Biochemist: How does the starting nanobody sit on its target, a plasmid stabilization system protein from Euryarchaeota?

The target is: MTWEIILTPGAERDLKNLPKADGKRIVDELTGLANEPYPRSCVKKLKGHKSMPLYSYRVGQYRIIMTIEDNVMVLFIIEIGGRGKIYRKY

The starting binder is: EVQLVESGGGVVQPGRSLRLSCAASGFSISSYGMHWVRQAPGKGLEWIGYINTAGLTNYNPSLKSLVTISRDDSTNTLYLQMNSLRAEDTAIYYCAKHAEPGPTIIFIGELGYWGKGTLVTVSS

In silico complex, binder last:
Amino acid sequence: MTWEIILTPGAERDLKNLPKADGKRIVDELTGLANEPYPRSCVKKLKGHKSMPLYSYRVGQYRIIMTIEDNVMVLFIIEIGGRGKIYRKY
Amino acid sequence: EVQLVESGGGVVQPGRSLRLSCAASGFSISSYGMHWVRQAPGKGLEWIGYINTAGLTNYNPSLKSLVTISRDDSTNTLYLQMNSLRAEDTAIYYCAKHAEPGPTIIFIGELGYWGKGTLVTVSS
């Protein structure tokens, strides 16, 4: 079974604001992640006082923030940004 | 032709519950992923959740405890149950259908078919 990846409108805007080559690389990496049988093994759980479990996936200088819904095999992409911005926010 | 018609919106008091309906025609709702999305005044689109062809649901993590999506295949109708409504839940609520079966990456701003929306106003 293949995982589905859903981008919020905010994550879509984040992606469109990146250089075209970086955006393409991120889409290619996410496509590969969706084909992993266990995407959890490819991402890092973000720890802290957040009210919901979040995960990050690294593509070069960028971090992709998501939730993981195993029951329906969905990765929900919340934000895409440079590692400095993401580190301060998450 | 594919049509989606939302209903059940209106003015409700904070703390109340509301169930929205989305009547679908031109396709079977059990054959596609179906989504609920909302847009508050002056804000961008916010994804609420979806129900897949197997009937499994997934929700925006920030709304997960407040909403439930279901469908009735015999009436071809999608539902959104919202509980403990707050003023910030004031929005136009849309149901939406995937244009094609099975895309791996789904862009919420580019779902194929949308209803006209139903307005929910939460006001005392």

Structural biologist: The prediction cannot place it reliably. Every structure and outcome here comes from computation, with no laboratory measurement behind it. Residues are numbered sequentially along each chain, not by an antibody scheme.

Biochemist: Call the best design so far the incumbent. Does I108V, in the binder's CDR3, raise predicted binding?

Structural biologist: It doesn't; predicted binding is flat. Valine keeps isoleucine's branched shape with one carbon fewer, but neither design settles into a clear position. The start remains the incumbent.

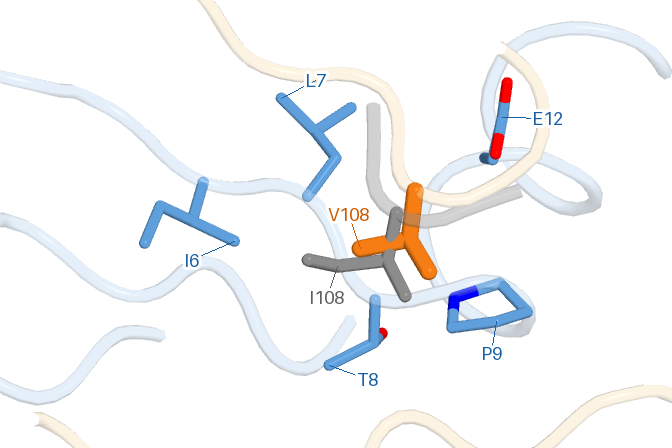
I108V near target I6, P9 and E12, with the old side chain gray, the new one orange and target residues blue. Throughout, dashed lines are the polar contacts of just the one model drawn; only those that persist from model to model count as bonds in the text.

Biochemist: Does I106N, also in CDR3, leave the target bound more firmly in the model?

Structural biologist: No, less firmly, as modelled. A hydrophobic side chain becomes a polar amide, but neither design has dependable contacts to explain the drop.

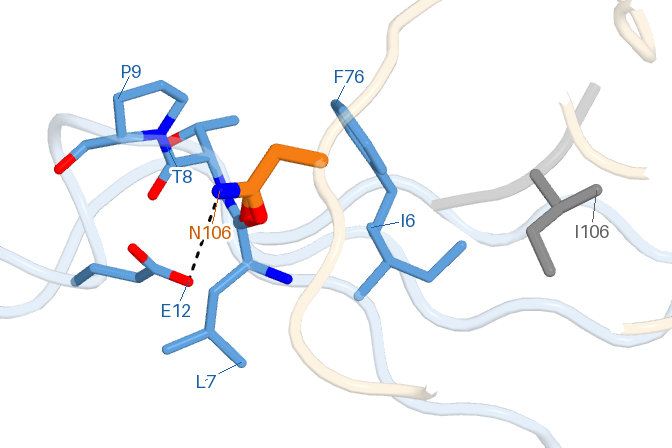
I106N near target I6, L7 and F76, with the old binder laid onto the new pose.

Biochemist: Any expected benefit from N58F in CDR2?

Structural biologist: Yes, a predicted benefit, and this mutant becomes the incumbent. The binder now takes a definite position, with F58 against target E69, V74 and F76 on the strands and V72 in a loop. That largely hydrophobic patch may suit asparagine poorly, so removing the amide could matter as much as adding the ring.

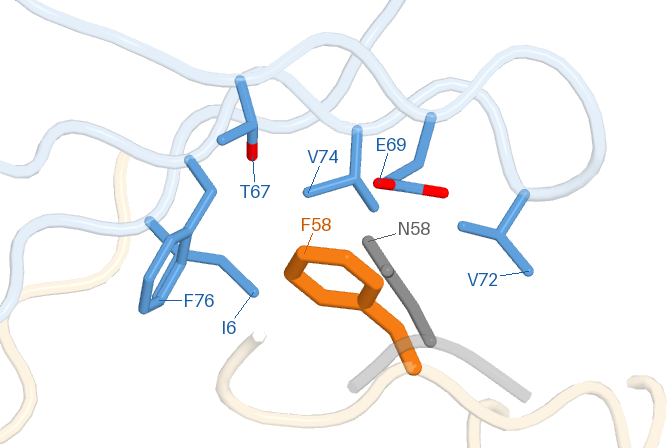
N58F beside target E69, V72, V74 and F76.

Biochemist: Is I108M predicted to improve on this incumbent?

Structural biologist: No, it is a large step backward. Binder I108 rests on target I6 and P9, and with methionine the placement becomes uncertain. A flexible, unbranched chain may fit there less well than compact isoleucine.

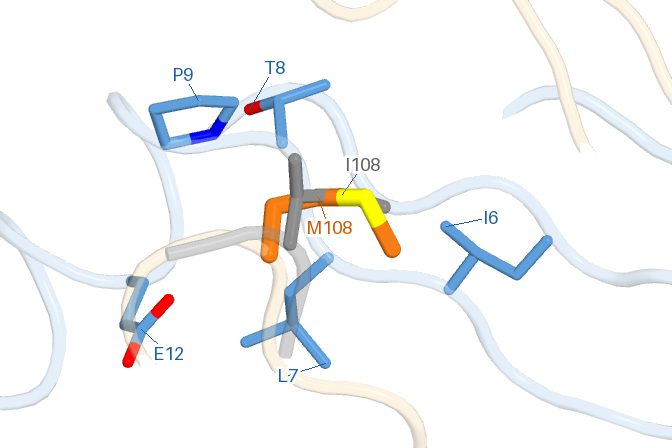
I108M with target I6, P9 and E12.

Biochemist: Does I108W enhance modelled binding?

Structural biologist: No, it sharply reduces modelled binding, and no reliable arrangement remains. The indole is plausibly too bulky for the spot isoleucine occupies against target I6 and P9.

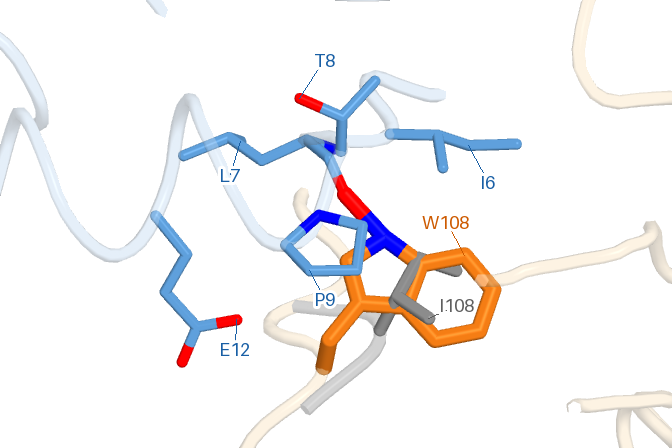
I108W with target I6, P9 and E12.

Biochemist: Tell me whether F58V raises predicted binding.

Structural biologist: It doesn't; the prediction is level, so F58 stays. Valine keeps target V72 and V74 but gives up E69 and F76. Binder Y50 also loses target V74, and binder I105 loses target L30. A new salt bridge from framework K64 to target E69 may compensate.

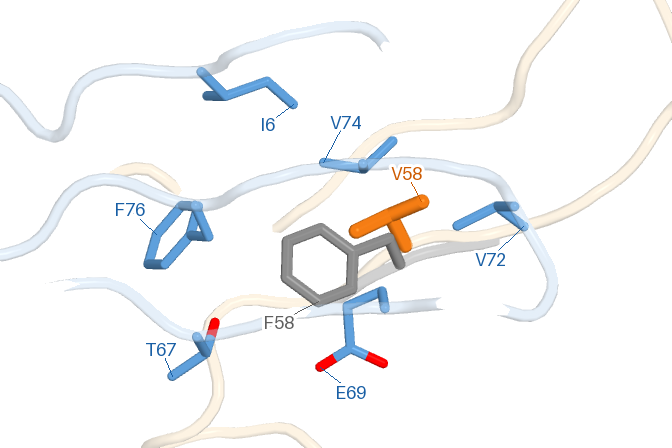
F58V beside target E69, V72, V74 and F76.

Biochemist: Is the target expected to be held more firmly with L56W in CDR2?

Structural biologist: No, less firmly, by the prediction. Either side chain meets target V72, but binder Y50 loses target V74, and binder F58 loses target E69 and F76. The larger ring seems to disturb its neighbours without gaining a partner.

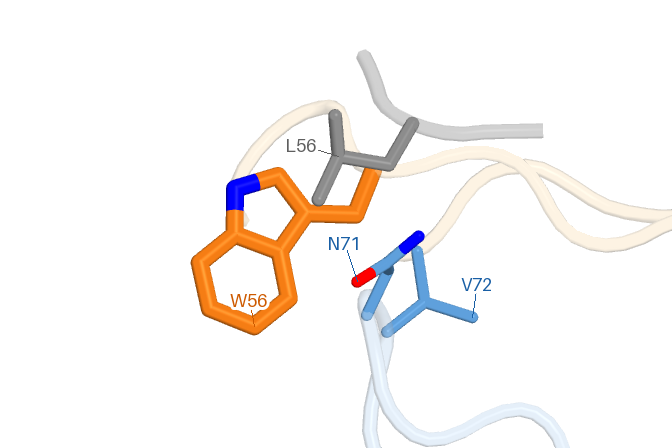
L56W next to target N71 and V72.

Biochemist: Any computed benefit from F58G?

Structural biologist: No benefit and no harm are predicted, so we keep F58. Glycine only grazes target E69 and V72, while binder Y50 leaves target I6 and binder L56 leaves target V72. In exchange, binder Y50 reaches target V72, binder P61 meets target T67, and binder K64 pairs with target E69. Apparently this interface can readjust to manage without the ring.

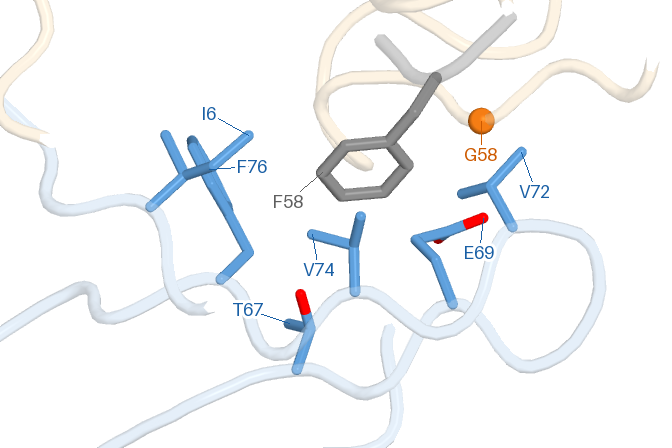
F58G beside target T67, E69, V72 and F76.

Biochemist: Is I106F a predicted improvement?

Structural biologist: No, a major setback. Binder I106 forms backbone hydrogen bonds with the backbone of target I5 and L7, as a neighbouring strand would, and its side chain lies against target I6. The mutant has no trustworthy placement. I infer that beta-branched isoleucine, which favors extended backbones, supports this pairing better than a bulky ring.

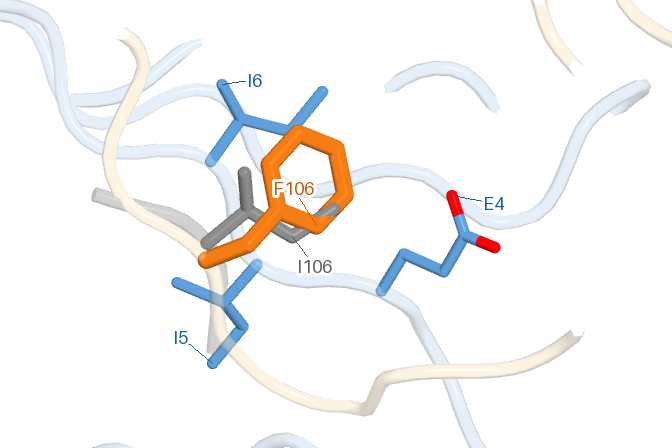
I106F alongside target E4, I5 and I6.

Biochemist: Does I106L enhance predicted binding?

Structural biologist: No, it reduces predicted binding, and the pairing with target I5 and L7 can no longer be modelled with confidence. Leucine matches isoleucine in size but branches farther from the backbone, which suggests that shape matters beyond hydrophobicity.

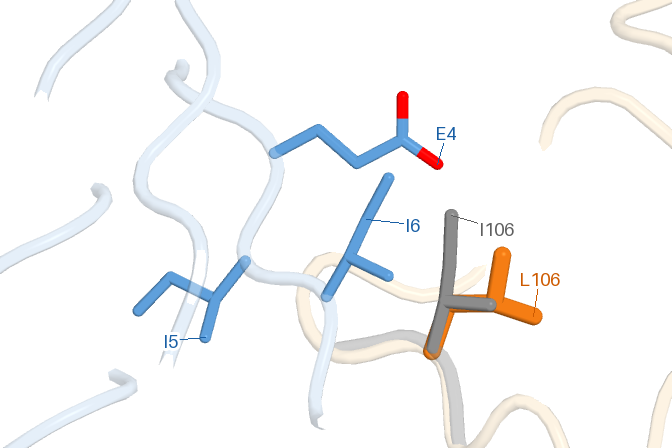
I106L alongside target E4, I5 and I6.

Biochemist: Does I108R raise computed binding?

Structural biologist: It doesn't; computed binding falls steeply, and the binder's position becomes unclear. A long, charged side chain is probably a poor replacement for isoleucine against nonpolar target I6 and P9.

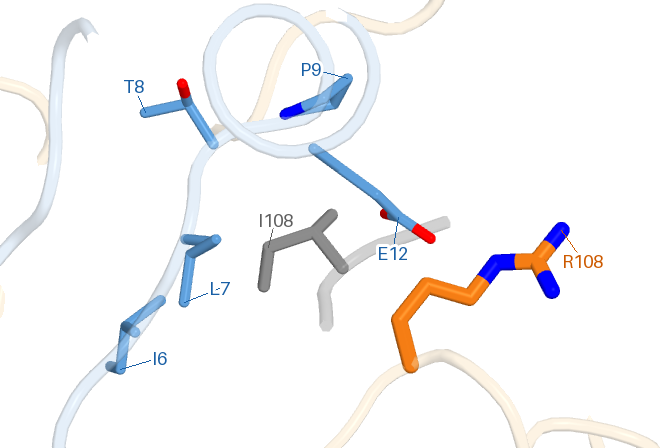
I108R near target I6, P9 and E12, with the mutant laid onto the earlier design's pose.

Biochemist: Does T57V in CDR2 give a firmer predicted hold?

Structural biologist: No, the predicted hold is about as firm, and the incumbent stands. Threonine only brushes target V72, and valine has no consistent partner, so this side chain probably contributes little. Binder Y50 loses target V74 at no evident cost.

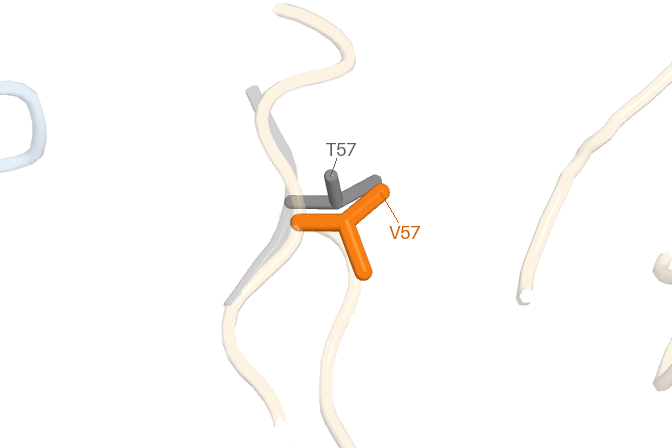
T57V, with no target residue close enough to be drawn.

Biochemist: Any expected benefit from G109L in CDR3?

Structural biologist: Yes, a large predicted benefit, and it joins N58F in the incumbent. Glycine offers only a backbone hydrogen bond to target E12. Leucine keeps that bond and lies against target P9 and E12 on a helix, likely covering surface that glycine leaves open. Elsewhere, binder F58 gains target I6, while binder Y50 and I105 lose target V74 and L30, respectively.

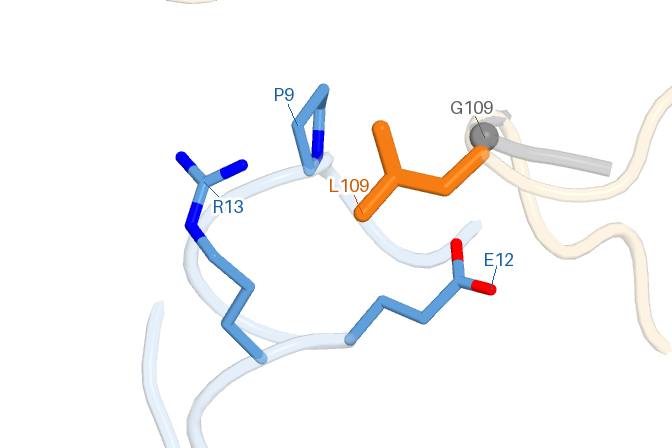
G109L beside target P9, E12 and R13.

Biochemist: Is I105R, in CDR3, predicted to improve on that?

Structural biologist: No, it is a big step backward. Binder I105 touches target I5 on a strand and T31 on a helix, whereas the mutant cannot be placed reliably. Partly burying a charge between them may be costly.

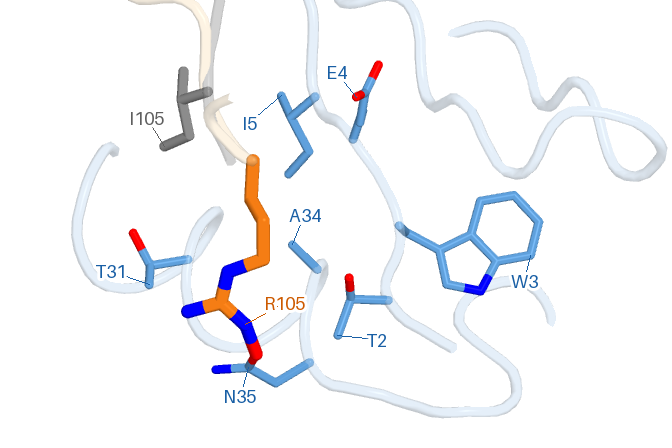
I105R near target W3, I5, T31 and A34.

Biochemist: Does I105W enhance modelled binding?

Structural biologist: No, modelled binding is reduced. Tryptophan keeps target I5, reaches target L7, V27 and L30, and hydrogen bonds to target T31. Binder I108 even gains a backbone hydrogen bond with target L7. These richer contacts don't explain the decline.

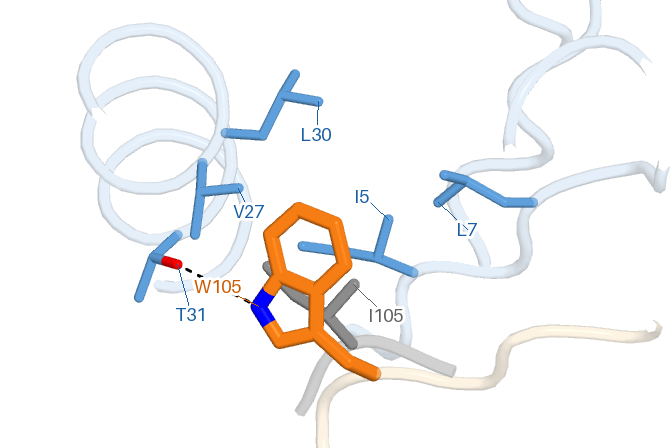
I105W among target I5, L7, V27, L30 and T31.

Biochemist: Tell me whether Y50F in CDR2 raises predicted binding.

Structural biologist: It doesn't; predicted binding is flat, so Y50 stays. Removing the hydroxyl costs a hydrogen bond to target E4, but the ring still meets target I6 and now rests on E4 and V74. Binder I105 regains target L30 as binder F58 loses target I6. The exchanges seem to cancel.

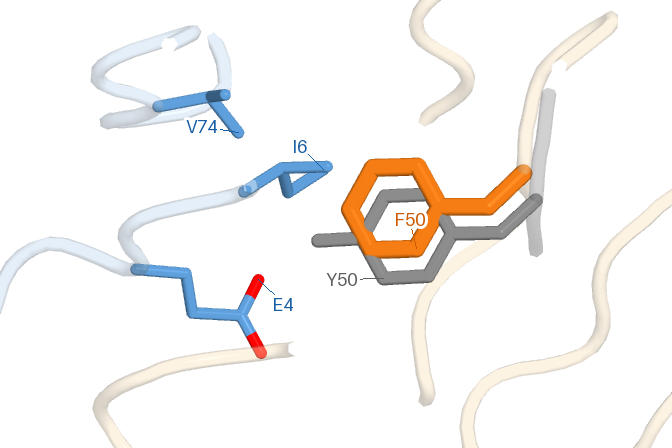
Y50F beside target E4, I6 and V74.

Biochemist: With binder L109 present, does I108M give a firmer computed hold?

Structural biologist: No, the computed hold is far weaker. Methionine retains target I6 and P9 and the backbone hydrogen bond to target E12, and adds target L7 and T8. The contacts alone don't account for the loss, though a preference for beta-branching would fit all the substitutions here, including the tolerated valine.

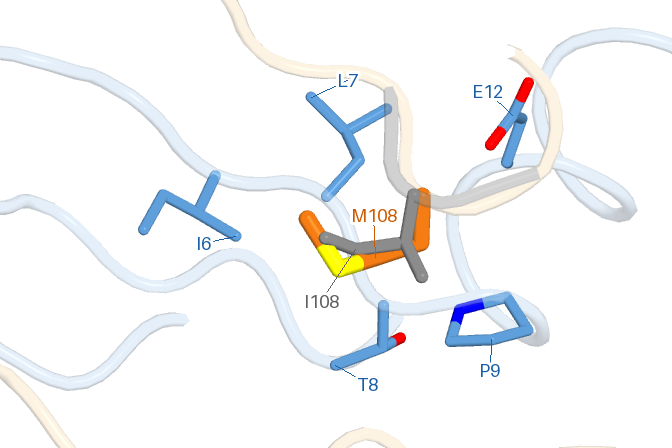
I108M with target I6, L7, T8, P9 and E12.

Biochemist: Any expected benefit from F58I?

Structural biologist: None; it is a predicted liability. Isoleucine keeps target V72 and V74 but loses I6, E69 and F76. Valine and glycine, tolerated before G109L, each come with a new salt bridge from binder K64. This mutant gains nothing in return, which may be the difference.

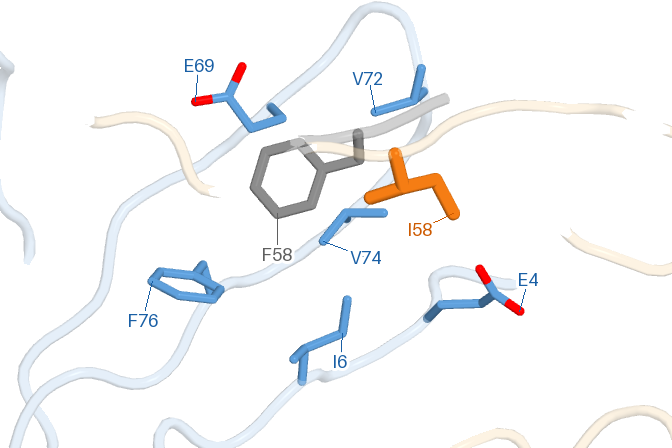
F58I beside target I6, E69, V72, V74 and F76.

Biochemist: Is Y50H predicted to be an improvement?

Structural biologist: Yes, a predicted improvement, and it is carried forward. Tyrosine hydrogen bonds to target E4 and leans on target I6, while histidine only skims both, so the contacts leave the gain unexplained. Since phenylalanine makes little difference, a smaller ring may be easier to accommodate.

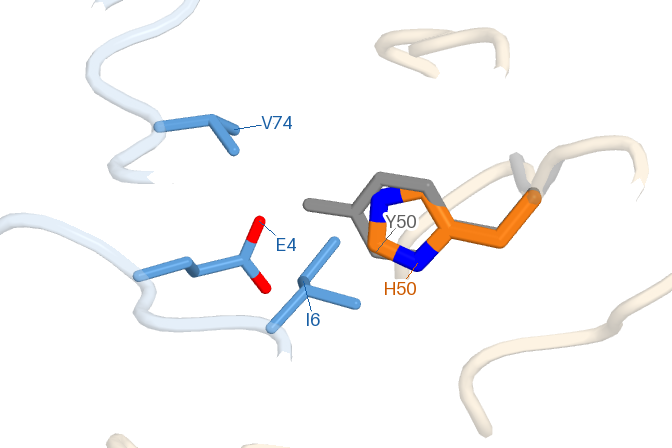
Y50H beside target E4, I6 and V74.

Biochemist: Which design comes out best overall?

Structural biologist: The one carrying Y50H, N58F and G109L. It ranks far above the start, with a confidently predicted interface.

Its sequence is: EVQLVESGGGVVQPGRSLRLSCAASGFSISSYGMHWVRQAPGKGLEWIGHINTAGLTFYNPSLKSLVTISRDDSTNTLYLQMNSLRAEDTAIYYCAKHAEPGPTIIFILELGYWGKGTLVTVSS

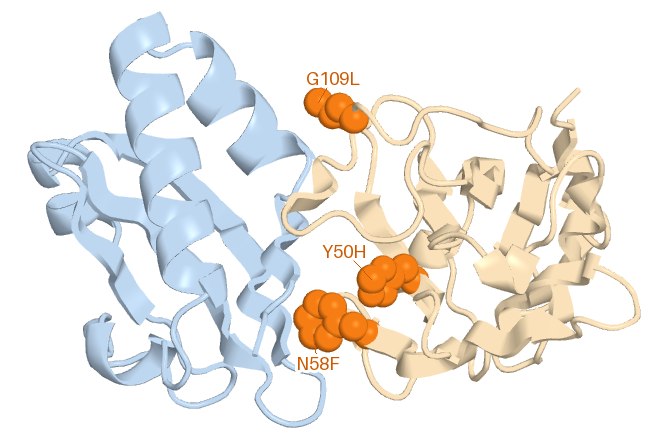
The whole final complex, target pale blue and binder pale orange, with the side chains from Y50H, N58F and G109L as orange spheres.

Biochemist: So what does this target want from a binder?

Structural biologist: The predictions favor a CDR3 that pairs with the target's strand, through the backbone of binder T104 and I106 along target I5 to L7. They prefer isoleucine at binder 105, 106 and 108, and leucine over glycine at 109, against target P9 and E12. Alongside, binder F107 rests on target L7 and E12, and binder E110 forms a salt bridge with target K16, despite lying near like-charged target E12.

On the adjoining hydrophobic surface, they favor phenylalanine at binder 58, though valine and glycine can match it before G109L, and histidine at binder 50. The framework takes part too: W47 meets target I6 and F76, P61 meets target M52 and F76, and K64 pairs with target E69.

They argue against arginine at binder 105 or 108, tryptophan at 56, 105 or 108, and asparagine at 58 or 106. Hydrophobicity alone is not enough either, since leucine or phenylalanine at binder 106 and methionine at 108 all lower predicted binding.